# Nanobody contacts on a BON domain-containing protein

The surface covered by this nanobody is mostly one helix of a BON domain-containing protein from *Deinococcus psychrotolerans*, together with the loop and strand that follow it. The helix is acidic at one end, polar in the middle, and carries an exposed valine beside an arginine at the other. All structures and binding outcomes described here come from computation, not experiment.

Target sequence: MPMGVVASVSDGWLTLSGQVEWQYQRNAAYNSVRFLSGAKNFTNLITLVSKPTSDDVQGRIQSALVRSAYVDASNITVNVKGDTVTLTGNVRSYMERDVIENAAWAAPGVLNVNDNVTVLD

Starting nanobody: QVQLQESGGGLVQAGGSLRLSCAASGSIFGSDVMGWYRQAPGKEREFVATILGEDRTAYADSVKGRFTISRDNAKNTVYLQMNSLKPEDTAVYYCAVEIEPRGYTGAYQRYWGQGTQVTVSS

Predicted complex (target, then binder):
């Protein structure tokens, strides 16, 4: 059962509720319970986070950067406006810049990336 | 089940300092990214700082050089030292943790605390 999901049963009616970030999490919650014996009816009220805000996308990208073993995230500024991410800062290699740019492209809802990161070498 | 509890907020004069704490309980490891976000009245929640382990950090531009995030893995607690506070820093500050659910590689679920109010008077 994905975290953030609540299951309840009343008179053989199984209801899932809560919020998840990704469709596969919603599907996993359904799959966790669809074979429970005694459930006559099923309602899936799980909602997806409908649209990432600019602060949510920024936080996601910054988290991805701190997870990377190849970059120093403290030198990178991430600015999100609508569906566009702008990256600025300094790195010491083109590989680092590629990692940073790829992290931005991987974030949900990103359609454009302006990579202004400077390689200092 | 992850639970986060923020503390340390309050009223402070501009130029002052505050230290926020966020105690985490449940299955949280040093490899789980933790961070601070804030929401001012009438504005969207915005990223403040994030930390992985002991020393892998990132900050929003608006707080760089003034705020320091740190983490005590033995206590499962993350801190935000806020110096040179400005009225613009007034907000509810939220602690967050990102956890990879078992069996879902690369997909991180974010969990939020209840928030602590920081008010900076001029």
């Amino acid at each position: 059962m994905p975290m953030g999901v609540v299951a309840s049963v009343s008179d053989g009616w199984l209801t899932l509720s809560g919020q998840v970030e990704w469709q596969y999490q919603r599907n996993a919650a359904y799959n966790s319970v669809r074979f429970l014996s005694g459930a006559k009816n099923f309602t899936n009220l799980i909602t997806l986070v409908s649209k990432p805000t600019s602060d949510d996308v920024q936080g996601r990208i910054q988290s991805a950067l701190v997870r990377s073993a190849y970059v120093d995230a403290s030198n990178i500024t991430v600015n999100v406006k609508g569906d566009t991410v702008t990256l600025t800062g300094n790195v010491r290699s083109y590989m680092e810049r590629d990692v940073i740019e790829n992290a931005a492209w991987a974030a949900p809802g990103v359609l454009n990336v302006n990579d202004n990161v400077t390689v200092l070498d | 089940q992850v639970q986060l509890q923020e503390s340390g907020g309050g009223l402070v004069q501009a130029g002052g300092s505050l230290r926020l704490s966020c105690a985490a309980s449940g299955s949280i490891f040093g490899s789980d990214v933790m961070g601070w976000y804030r929401q001012a009245p009438g504005k969207e929640r915005e990223f403040v700082a994030t930390i992985l382990g002991e020393d892998r950090t990132a900050y929003a531009d608006s707080v760089k050089g003034r705020f320091t995030i740190s983490r005590d893995n033995a206590k499962n607690t993350v801190y935000l030292q806020m110096n040179s506070l400005k009225p613009e820093d007034t907000a509810v500050y939220y602690c967050a943790v990102e956890i990879e659910p078992r069996g879902y590689t690369g997909a991180y679920q974010r969990y939020w605390g209840q928030g602590t109010q920081v008010t900076v008077s001029s």

Residues are numbered sequentially along each chain, not by an antibody scheme. Each mutant is compared with the baseline, the best design up to that point.

## The binding loops and the target helix

The first mutant changes Val33 to Thr in CDR1 and Tyr108 to Phe in CDR3. Val33 rests against target Ser63, Val66 and Arg67, while Tyr108 lies on Arg67 and hydrogen-bonds through its backbone to target Arg60. The pair is predicted to be deleterious and is dropped. No reliable bound arrangement emerges. Adding a hydroxyl at a nonpolar contact may be costly, as may removing one from the ring, but the effects cannot be separated.

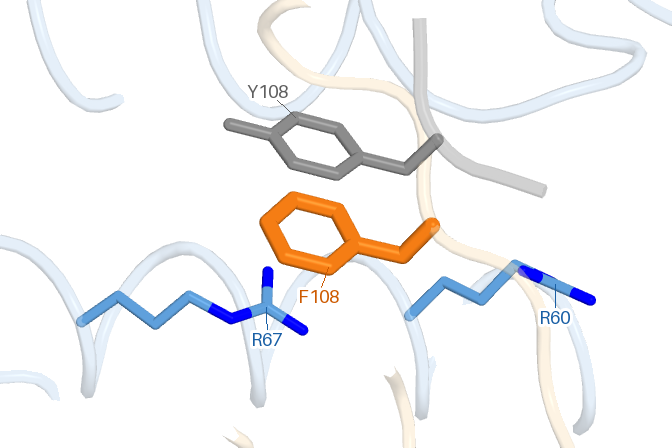
Tyr108 to Phe near target Arg60 and Arg67, with the old side chain in gray, the new one in orange and target residues in blue. Dashes in these pictures mark polar contacts in a single prediction; some don't hold up in repeat predictions, and the text doesn't count them.

In CDR2, Thr50 to Tyr is combined with Ala58 to Gly. Both original residues contact target Gln62, with Thr50 also reaching Val66 and Ala58 reaching Ala73. This mutant underperforms in silico, and its position on the target is uncertain. Tyrosine may be too large for the space, or glycine may remove useful packing and loosen the backbone.

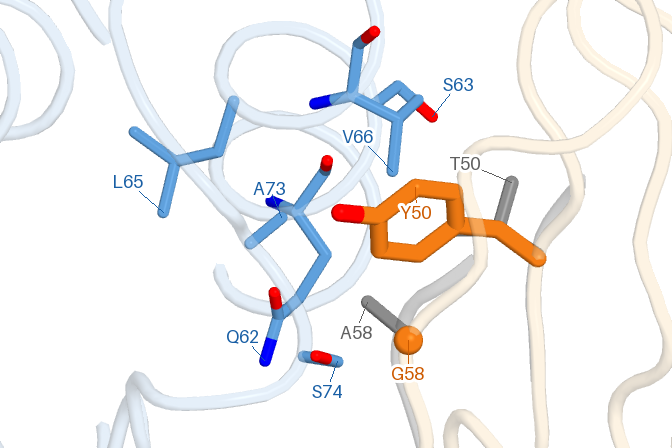
Thr50 to Tyr and Ala58 to Gly, overlaid on the earlier pose near target Gln62, Val66 and Ala73.

Another mutant pairs Leu52 to Asp in CDR2 with Tyr104 to Trp in CDR3. Leu52 sits against target Val66 and Arg67, whereas Tyr104 only grazes target Pro2. Binding is predicted to be worse, so the starting design remains the baseline. The complex cannot be modelled with confidence. A carboxylate could pair with arginine but is a poor partner for valine, although the tryptophan could also be responsible.

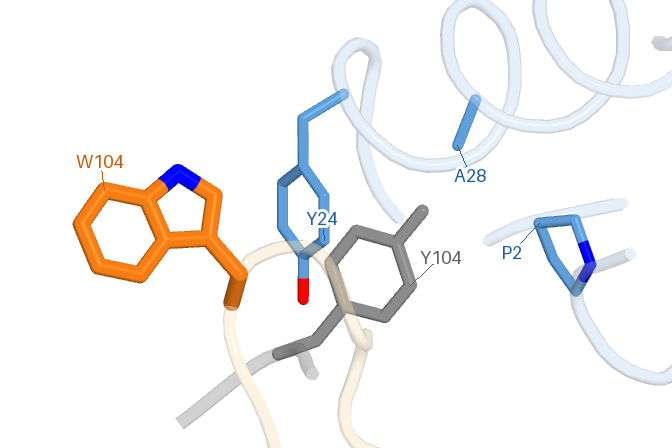
Tyr104 to Trp, overlaid on the earlier pose near target Pro2, Tyr24 and Ala28.

## The acidic patch and the interface rim

Arg110 to Lys alters a CDR3 residue that forms a salt bridge with target Asp56 but also presses against the like-charged Arg60. The change is expected to enhance affinity and enters the baseline. Lysine keeps the salt bridge and stays near Arg60 without packing on it in this model. Framework residues Tyr37 and Arg45 now contact target Asp55, the latter through a salt bridge, while binder Arg56 loses a hydrogen bond to the backbone of target Ser68. The slimmer cation may let the framework settle closer to the acidic patch.

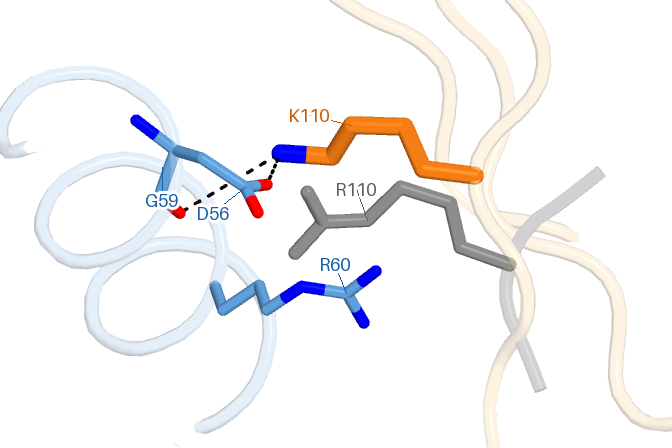
Arg110 to Lys beside target Asp56, Gly59 and Arg60.

Ala107 to Val enlarges a CDR3 residue that has no consistent target contact. It is predicted to be neutral and is not retained. The valine just brushes target Gly4, probably too lightly to matter.

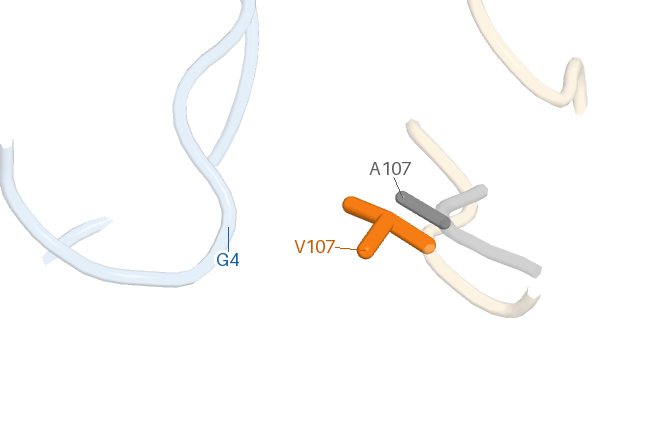
Ala107 to Val near target Gly4, with the old binder overlaid on the new pose.

Thr57 to Ala in CDR2 comes together with Gln109 to Glu in CDR3. In the current baseline, Thr57 skims target Val66 and Ala73, and Gln109 has no steady partner. The mutant outperforms in silico, and both changes are carried forward. Ala57 only grazes Val66 and Glu109 remains unengaged, but binder Thr50 gains a hydrogen bond to target Ser63. The benefit may be indirect and cannot be assigned to either change.

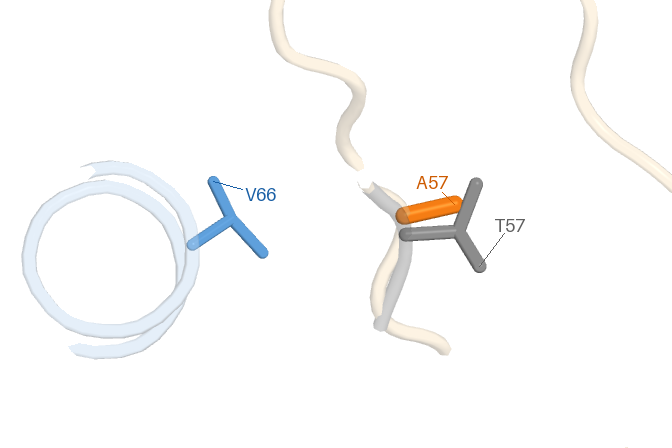
Thr57 to Ala near target Val66.

Pro101 to Val is combined with Ala107 to Val, at CDR3 positions that both lack a stable target contact. This mutant is predicted to bind better and becomes the baseline. Both valines pack against target Tyr24, binder Tyr104 meets target Ala28, and binder Glu98 gains contact with target Arg60. Since Val107 alone was neutral on an earlier baseline, replacing the proline may let the loop bring nonpolar side chains to the aromatic ring. Val101 is not tested alone.

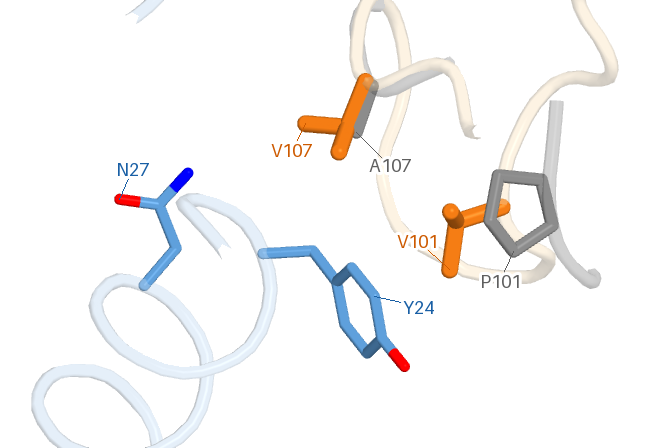
Pro101 to Val and Ala107 to Val near target Tyr24 and Asn27, with the old binder overlaid on the new pose.

Ala57 to Pro replaces a residue in marginal contact with target Val66. The change is expected to reduce affinity, and alanine stays. Proline makes the same faint contact, and binder Tyr104 leaves target Ala28. These differences explain little, but proline's restricted backbone may fit CDR2 poorly.

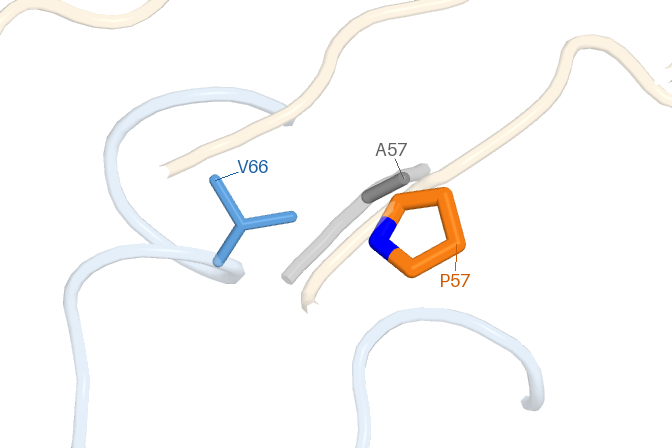
Ala57 to Pro near target Val66.

## CDR3 beside the target arginines

Val107 to Pro and Tyr108 to Trp change adjacent residues, the first resting on target Tyr24 and the second engaging Arg60 and Arg67. The combination is predicted to be strongly deleterious and is discarded. It yields no dependable pose. Proline could distort the backbone that bonds to Arg60, or the larger indole could crowd Arg67.

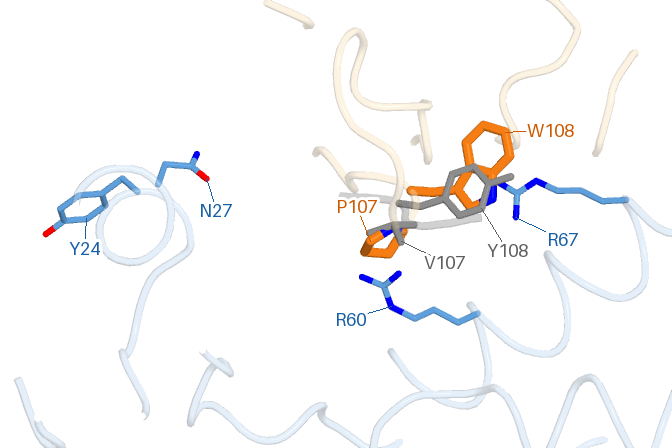
Val107 to Pro and Tyr108 to Trp near target Tyr24, Arg60 and Arg67.

Tyr108 to Arg, made alone, removes the ring that lies against target Arg67. The mutant underperforms in silico, leaving tyrosine in place. Arginine preserves the backbone bond to Arg60 and still packs on Arg67, but now brings positive charges together. Binder Lys110 gains packing with target Asp56, and Tyr104 loses target Ala28. Repulsion in place of an aromatic contact is a likely cost.

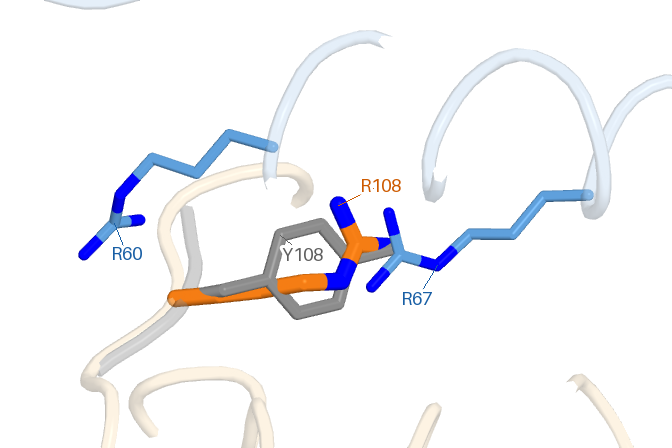
Tyr108 to Arg beside target Arg60 and Arg67, with the old binder overlaid on the new pose.

## CDR2 and the middle of CDR3

Tyr59 to Trp enlarges a CDR2 residue that lightly touches target Gln62. Predicted binding is essentially unchanged, and so is the baseline. Tryptophan grazes Gln62 and Ser74, while binder Ala58 regains contact with target Ala73. The position seems too peripheral for a larger ring to help.

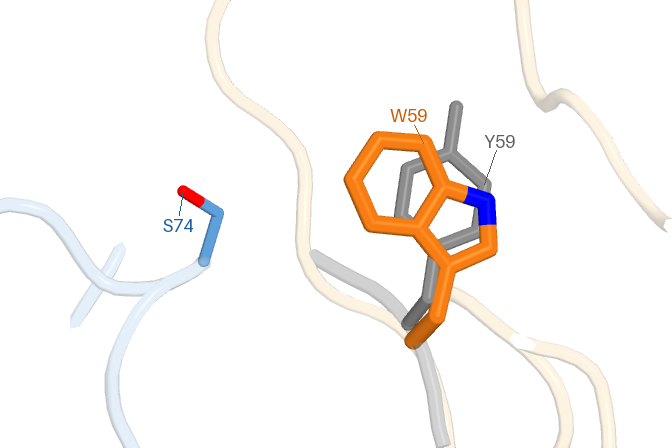
Tyr59 to Trp near target Ser74.

Thr50 to Pro replaces a side chain that packs on target Gln62 and Val66 and hydrogen-bonds to Ser63. The mutant is predicted to bind far worse and is set aside. Proline makes only glancing contact with these residues. It lacks the hydroxyl and may also disturb the strand leading into CDR2.

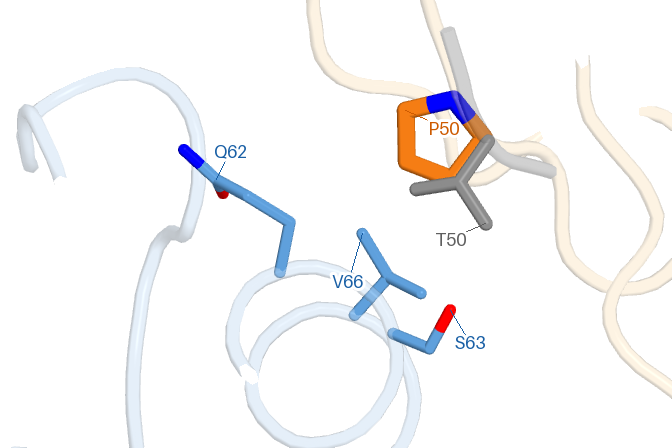
Thr50 to Pro facing target Gln62, Ser63 and Val66.

Thr105 to Pro affects a CDR3 residue with no lasting target contact. The change is predicted to be neutral and is not adopted. Proline also stays clear of the target. Binder Glu98 and Lys110 lose packing on target Arg60, and Tyr104 loses Ala28, which suggests that these particular contacts contribute little.

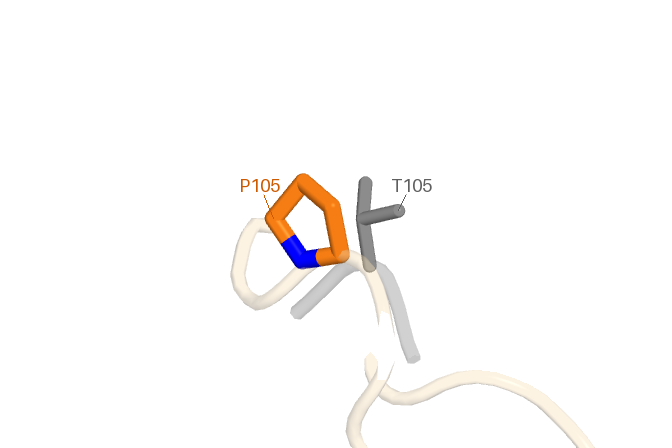
Thr105 to Pro, with no target residue close enough to be drawn.

Leu52 to Phe puts a ring where leucine meets target Val66 and Arg67. It is predicted to be beneficial and joins the baseline. Phenylalanine keeps both partners, binder Val33 regains packing on Val66, and binder Arg56 adds a hydrogen bond to the backbone of Arg67. A broader nonpolar face probably covers this patch better, consistent with the poorer prediction for the mutant containing Asp52.

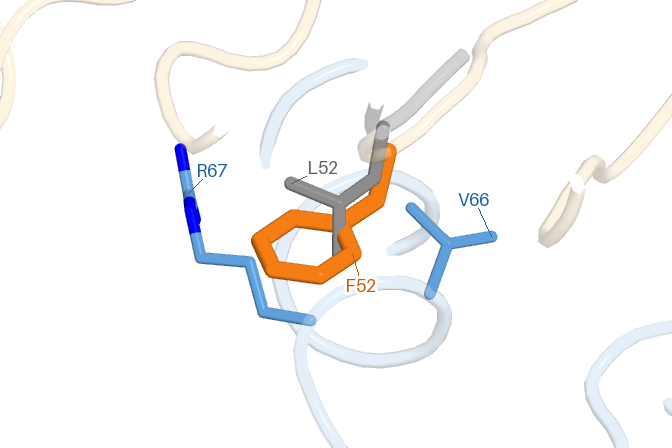
Leu52 to Phe against target Val66 and Arg67.

Arg56 to Ile changes the CDR2 residue that hydrogen-bonds to the backbone of target Val66 and Arg67. The change is expected to reduce affinity sharply and is rejected. No convincing complex is obtained. Arginine probably caps the exposed carbonyls at the helix end, which a short hydrocarbon side chain cannot do.

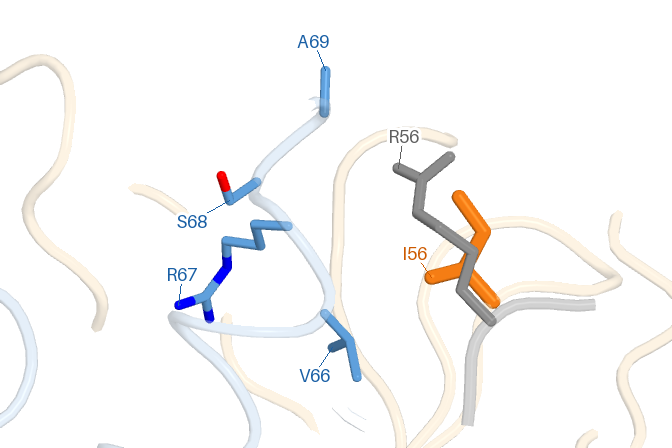
Arg56 to Ile near target Val66, Arg67, Ser68 and Ala69.

## What the target surface favors

The best design carries Leu52 to Phe, Thr57 to Ala, Pro101 to Val, Ala107 to Val, Gln109 to Glu and Arg110 to Lys. It is predicted to bind far better than the starting nanobody, with a confidently modelled interface.

Best design: QVQLQESGGGLVQAGGSLRLSCAASGSIFGSDVMGWYRQAPGKEREFVATIFGEDRAAYADSVKGRFTISRDNAKNTVYLQMNSLKPEDTAVYYCAVEIEVRGYTGVYEKYWGQGTQVTVSS

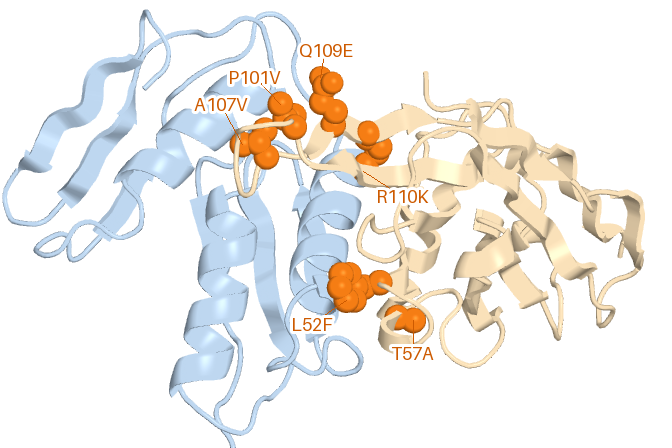
The whole final complex, with the target in pale blue, the binder in pale orange and side chains that differ from the start as orange spheres.

The predictions favor nonpolar cover for target Val66 and Arg67, supplied by binder Phe52 and Val33, with Arg56 donating hydrogen bonds to the helix end. They favor a small hydroxyl-bearing residue at binder position 50, facing target Ser63, and tyrosine at 108 against Arg67. Binder Glu98, never varied, forms a salt bridge with that same arginine.

At the acidic end, lysine is preferred to arginine at binder position 110, opposite target Asp56, while framework Arg45 pairs with Asp55 and Phe47 lies along the helix. Target Tyr24 offers additional nonpolar contact, made in the best design by binder Tyr104 and Val107. Val101 no longer packs there and may instead shape the loop.

The predictions argue against proline at binder positions 50 and 57, a positive charge at 108, and a nonpolar replacement for Arg56. The changes tried at peripheral positions 59 and 105 make little predicted difference.